The starting design is an antibody Fv directed at the phosphocarrier protein HPr from Bacillota. Prediction cannot settle how it sits on this target, so it begins with no dependable contacts. Every structure and binding outcome described here is computed, and none is measured.

Starting design: VH: DVQLQESGPSLVKPSQTLSLTCSVTGDSVSLGNWSWIRKFPGNRLEYMGFVTNKGNTGYNPSLKSRISITRDTSKNQYYLDLNSVTTEDTATYYCANGALVYWGQGTLVTVSA VL: DIVLTQSPATLSVTPGNSVSLSCRASQSVGFSLHWYQQKSHESPRLLIKYIKFLMSGIPSRFSGSGSGTDFTLSINSVETEDFGMYFCQQSLQLPFTFGGGTKLEIK

Target: MHTVRLESRYGAADGLTPPIAAKIAECASKYKAHLSIVAGGRMTQIESLISVLSMDLRRGLPLTIVAEGPDAEAAAEDMRKLIEG

H: marks heavy-chain residues and L: light-chain residues, while residues without a prefix belong to the target. Numbering is sequential along each chain. Each trial modifies the running best, which is initially the starting design.

Trial 1. H:N53, in CDR-H2, has no established target partner. How does the H:N53->D variant compare with the running best in predicted affinity?

Result: It falls short. The variant also lacks a reliable placement, so contacts cannot explain why the added negative charge fares worse. H:N53 stays.

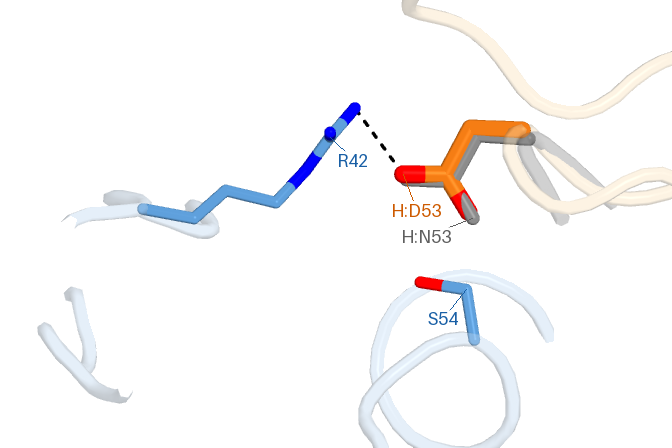
H:N53->D near target R42 and S54, with the old side chain gray, the new one orange and target residues blue. Throughout, dashed lines are the polar contacts of just the one model drawn; only those that persist from model to model count as bonds in the text.

Trial 2. H:N33, in CDR-H1, likewise has no known contact. Would H:N33->Y make the binder worse or better at binding in the model?

Result: Worse. Tyrosine offers a broad ring for burial, but the binder's position remains uncertain and no specific cause can be assigned. The substitution is dropped.

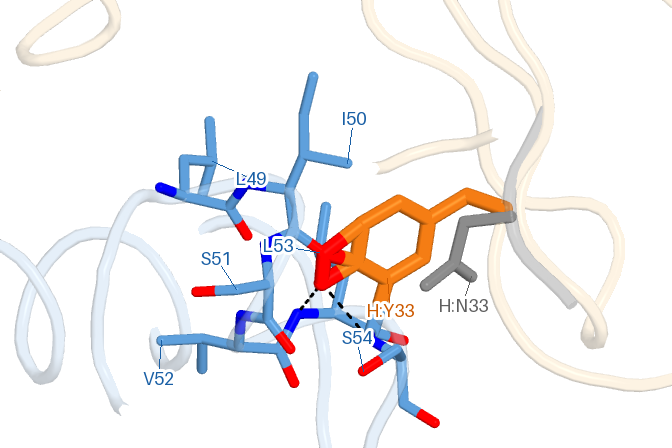
H:N33->Y beside target L49 to S54, with the old binder laid onto the new pose.

Trial 3. H:K54 is a CDR-H2 lysine with no defined partner. Does H:K54->R help or hurt predicted binding?

Result: It helps, and is carried forward. The complex now has a credible arrangement, in which H:R54 hydrogen-bonds to the backbone of S54 and lies against D56, forming a salt bridge. Arginine keeps the positive charge while offering more hydrogen-bond donors, which may help anchor a binder that has little other support at this stage.

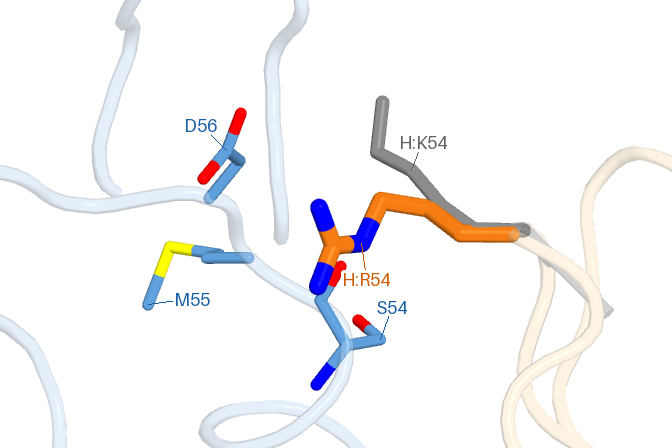
H:K54->R with target S54, M55 and D56.

Trial 4. H:R54 holds the S54 backbone and pairs with D56. If H:R54->D were adopted, would it be worth keeping for binding?

Result: No, predicted binding declines sharply, and the binder's placement becomes uncertain again. Aspartate is short, cannot donate the hydrogen bond, and would bring negative charge toward D56. It probably removes the anchor and adds repulsion at once. H:R54 stays.

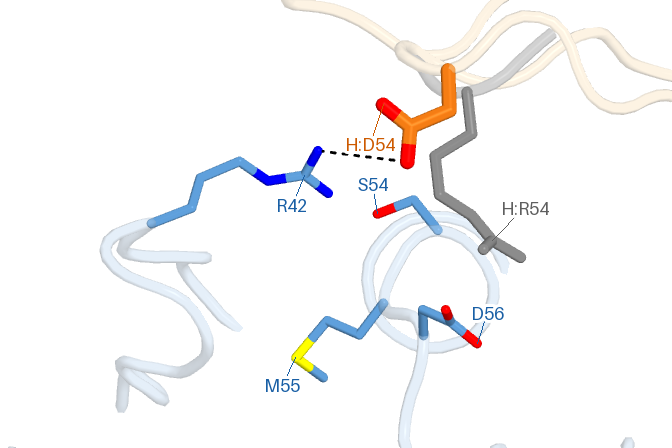
H:R54->D with target R42, S54, M55 and D56.

Trial 5. L:S32, in CDR-L1, hydrogen-bonds to E26 on a target helix. How does L:S32->Y compare with the running best in computed affinity?

Result: It falls far short, and the model can no longer place the binder reliably. Both residues carry a hydroxyl, but tyrosine holds it at the far end of a bulky ring. The likely problem is that a site suited to a short side chain cannot accommodate that reach. L:S32 stays.

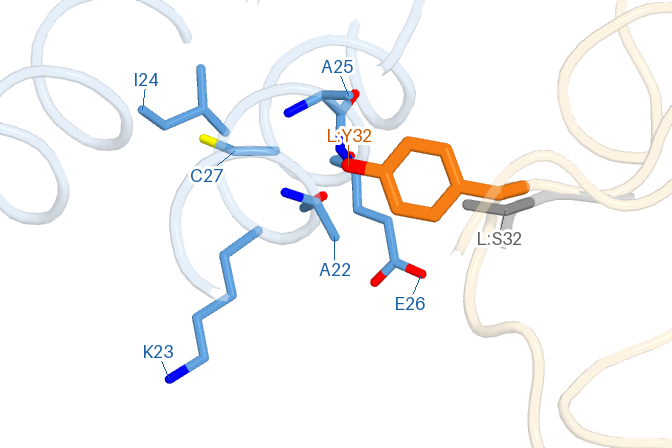
L:S32->Y beside target A22 to C27, with the variant laid onto the earlier design's pose.

Trial 6. In CDR-L3, L:Q93 has no consistent target contact, while L:F96 rests against the hydrophobic L49 and I50. Would L:Q93->S + L:F96->L make modelled binding worse or better?

Result: Better, and both are kept. L:S93 makes no lasting contact either, and L:L96 only grazes L49. Over in CDR-L1, however, the backbone of L:F31 gains a hydrogen bond to E26. Smaller side chains may let the light chain settle more favorably against the helix, but neither substitution can be credited individually.

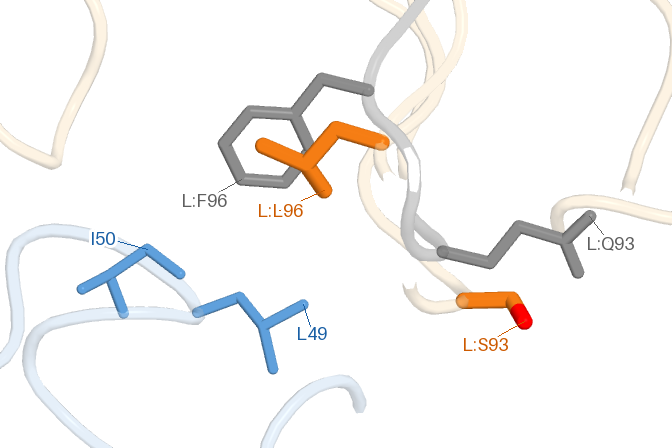
L:Q93->S + L:F96->L with target L49 and I50.

Trial 7. L:F31 lies against E26 and hydrogen-bonds to it through its own backbone. Does L:F31->K help or hurt computed binding?

Result: It hurts, so L:F31 stays. Lysine might seem a natural partner for glutamate, yet L:K31 keeps no regular contact with the target. With the loop as it stands, the ring may be helping to hold the backbone within reach of E26.

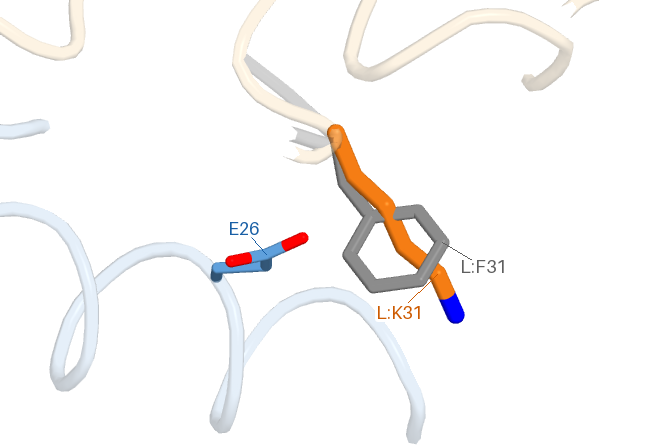
L:F31->K with target E26.

Trial 8. H:G98, in CDR-H3, lightly brushes S48 and I50. If H:G98->R were adopted, would it be worth keeping for binding?

Result: No, predicted binding drops steeply and no trustworthy arrangement remains. Glycine already reaches the target without a side chain, so there is probably little room for a long, charged one beside I50. Losing glycine's backbone flexibility could also matter. H:G98 stays.

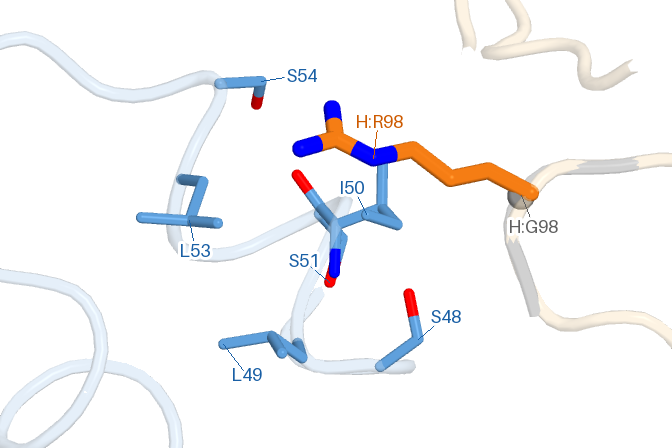
H:G98->R beside target S48 to S51, L53 and S54, with the variant laid onto the earlier design's pose.

Trial 9. L:L92, in CDR-L3, makes glancing contact with P18, A22 and E26. How does L:L92->Y compare with the running best in expected affinity?

Result: It outperforms the running best and replaces it. L:Y92 lightly contacts P18, P19, A22 and L49, a more uniformly nonpolar set. Aromatic rings often sit well on proline and alanine, which may be the benefit, though contacts this faint explain it only in part.

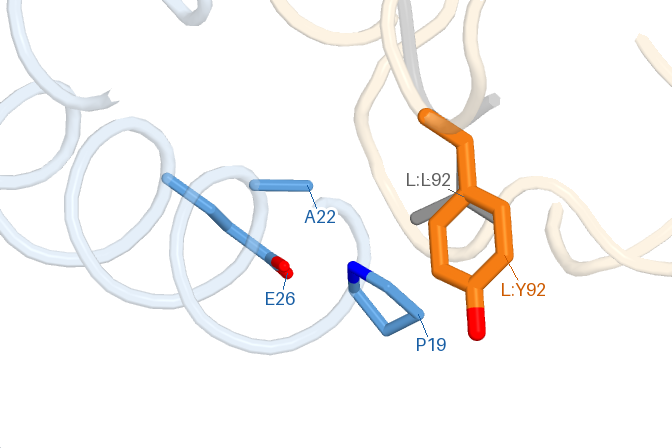
L:L92->Y with target P19, A22 and E26.

Trial 10. L:G30, in CDR-L1, has no persistent contact with the target. Would L:G30->S make predicted binding worse or better?

Result: Better, and it is carried forward. L:S30 hydrogen-bonds to K23 and E26, which lie about a turn apart on the helix. A hydroxyl can both accept from lysine and donate to glutamate, so serine plausibly suits this spot while adding little bulk.

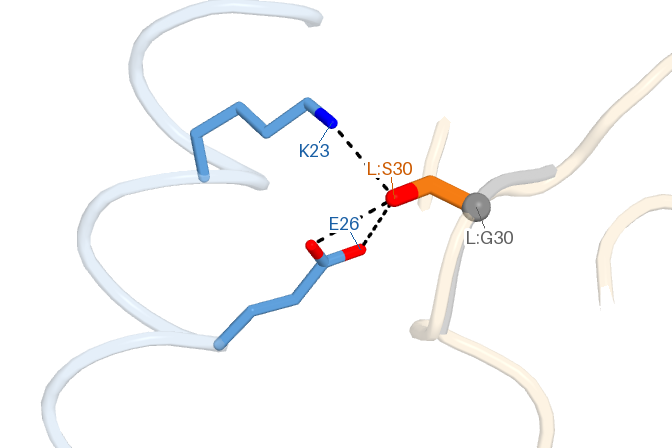
L:G30->S with target K23 and E26.

Trial 11. L:F31 still lies against E26 and bonds to it through the backbone, but the running best now includes L:Y92 and L:S30. Does L:F31->K help or hurt modelled binding here?

Result: It helps, and is kept. Unlike in trial 7, L:K31 preserves both the backbone hydrogen bond and the close contact with E26. The intervening substitutions, perhaps the neighboring L:S30 especially, may steady the loop so that the ring is dispensable. Positive charge near E26 could then be useful, although no salt bridge appears. The same substitution can have opposite effects in different surroundings.

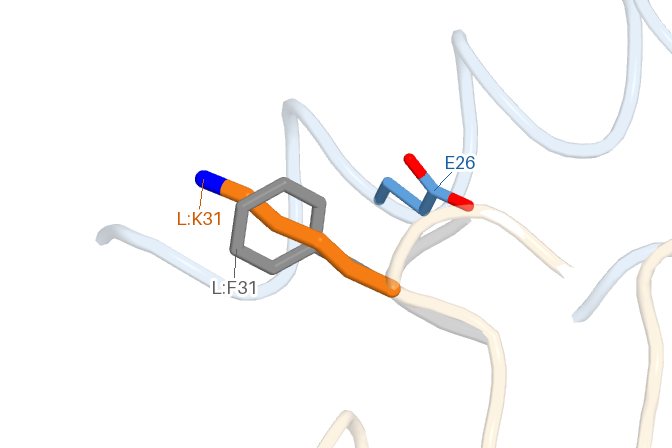
L:F31->K with target E26.

Trial 12. H:R54 still hydrogen-bonds to the S54 backbone, but it now lies against the like-charged R42 and no longer pairs with D56. If H:R54->K were adopted, would it be worth keeping for binding?

Result: Not especially; predicted binding barely changes, and H:R54 stays. Lysine keeps the backbone hydrogen bond and gives up both the contact with R42 and the close approach of like charges, which may cancel out. Arginine's earlier advantage seems to fade once the light chain is better anchored.

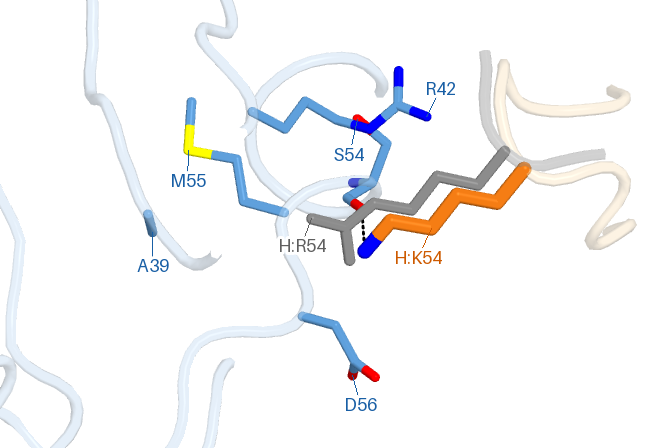
H:R54->K with target A39, R42, S54, M55 and D56.

Trial 13. L:K31 rests on E26 and bonds to it through the backbone. How does L:K31->R compare with the running best in predicted affinity?

Result: It matches closely, so L:K31 stays. Arginine retains those interactions, adds hydrogen bonds to S29 and the E26 backbone, and reaches K30. Meanwhile, L:L94 in CDR-L3 loses its hydrophobic contact with L53. The local gains are perhaps offset by that loss.

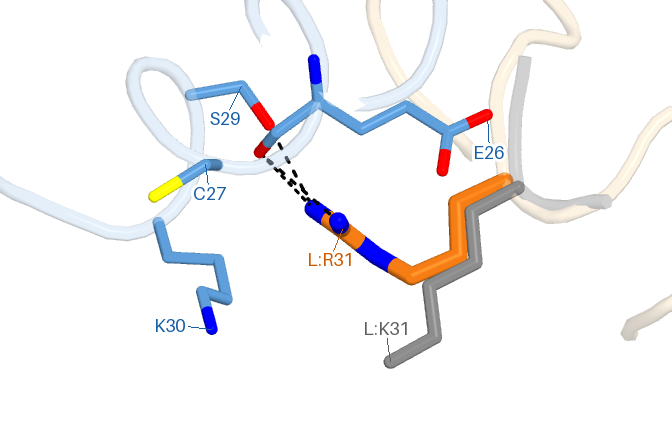
L:K31->R with target E26, C27, S29 and K30.

Trial 14. L:S30 at this point hydrogen-bonds to E26. Would L:S30->Q make computed binding worse or better?

Result: Worse. L:Q30 merely skims K23, and the damage spreads along the loop: L:K31 loses its backbone bond to E26, and L:S32 loses both its backbone and side-chain bonds to it. Glutamine is polar but probably too long to let the loop sit close. L:S30 stays.

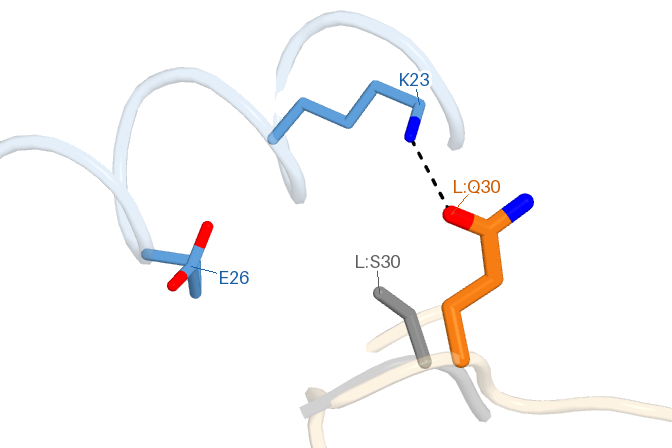
L:S30->Q with target K23 and E26.

Trial 15. L:S32 fits against E26 and hydrogen-bonds to it through both backbone and side chain. Does L:S32->N help or hurt predicted binding?

Result: It hurts, and is dropped. Asparagine keeps a side-chain hydrogen bond to E26, but the snug fit and the backbone bonds from positions L:31 and L:32 disappear. L:Y92 also loses its seat on P19 and A22. Together with the tyrosine variant, this suggests that even modest extra bulk here displaces the light chain.

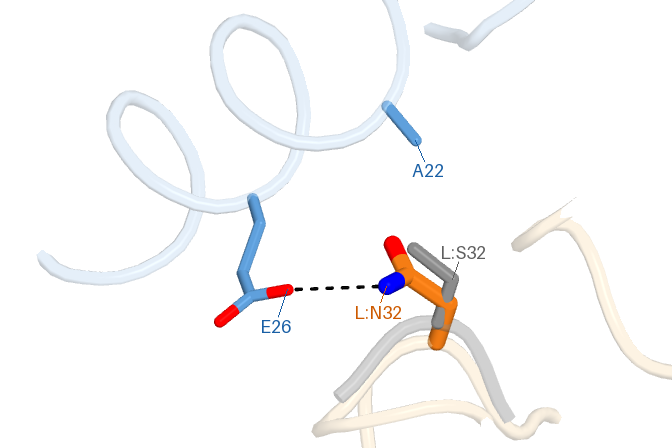
L:S32->N with target A22 and E26.

Trial 16. L:S30 hydrogen-bonds to E26, with K23 nearby. If L:S30->E were adopted, would it be worth keeping for binding?

Result: No, predicted binding declines, and L:S30 stays. L:E30 makes only marginal contact with K23, without a salt bridge, and L:K31 and L:S32 lose their hydrogen bonds to E26. Repulsion from E26 may contribute, but neutral glutamine causes the same losses, so length is the likelier shared cause.

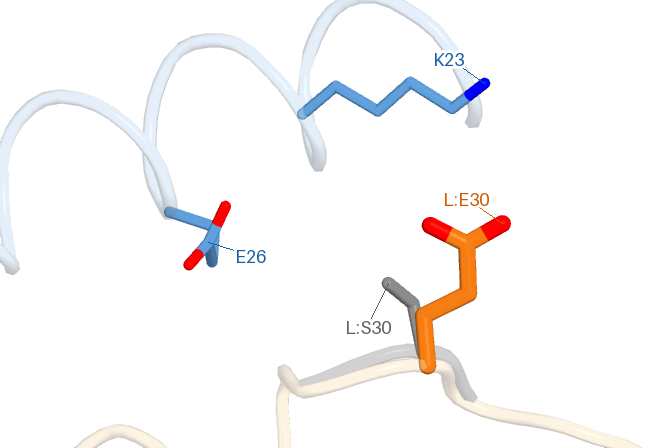
L:S30->E with target K23 and E26.

The overall best design comes from trial 11 and carries H:K54->R + L:G30->S + L:F31->K + L:L92->Y + L:Q93->S + L:F96->L. It is predicted to bind far better than the starting design, and its interface is modelled with confidence.

Final design: VH: DVQLQESGPSLVKPSQTLSLTCSVTGDSVSLGNWSWIRKFPGNRLEYMGFVTNRGNTGYNPSLKSRISITRDTSKNQYYLDLNSVTTEDTATYYCANGALVYWGQGTLVTVSA VL: DIVLTQSPATLSVTPGNSVSLSCRASQSVSKSLHWYQQKSHESPRLLIKYIKFLMSGIPSRFSGSGSGTDFTLSINSVETEDFGMYFCQQSYSLPLTFGGGTKLEIK

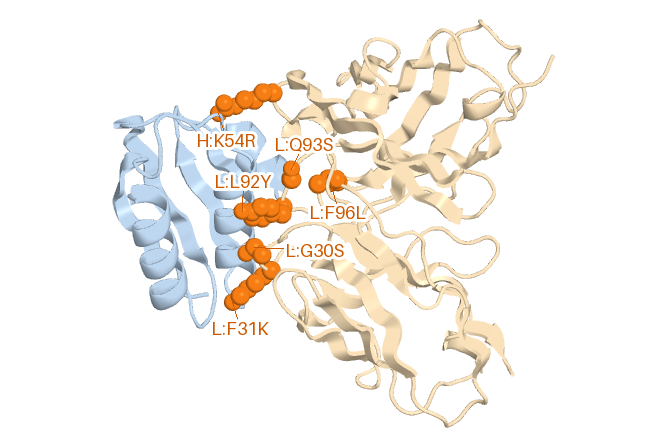
The whole final complex, with the target pale blue, the binder pale orange and the side chains that differ from the start as orange spheres.

On this target, the predictions favor a close grip on E26 by CDR-L1. Serines at L:30 and L:32 supply short hydroxyl side chains, while the backbones of L:31 and L:32 add hydrogen bonds. Lysine or arginine suits L:31 in the finished loop, although lysine fares worse than phenylalanine before L:S30 and L:Y92 are present.

Around that polar center, the modelled interface relies on shape and nonpolar contact. L:Y50 covers A25, E26 and S29, and the ring of L:Y92 rests on P19 and A22. On the target's other contacted helix, L:L94 meets L49 and L53, H:N33 and H:F50 meet I50, and H:T52 meets S54. Of these, only L:Y92 was introduced here, and smaller residues at L:93 and L:96 are favored only as a pair. H:54 calls for a long, positive hydrogen-bond donor that reaches the S54 backbone, with arginine and lysine about equal in the final setting.

The predictions argue against aspartate at H:54 or H:53, tyrosine at H:33, arginine in place of H:G98, and side chains larger than serine at L:30 or L:32, where they appear to loosen the loop's hold on E26.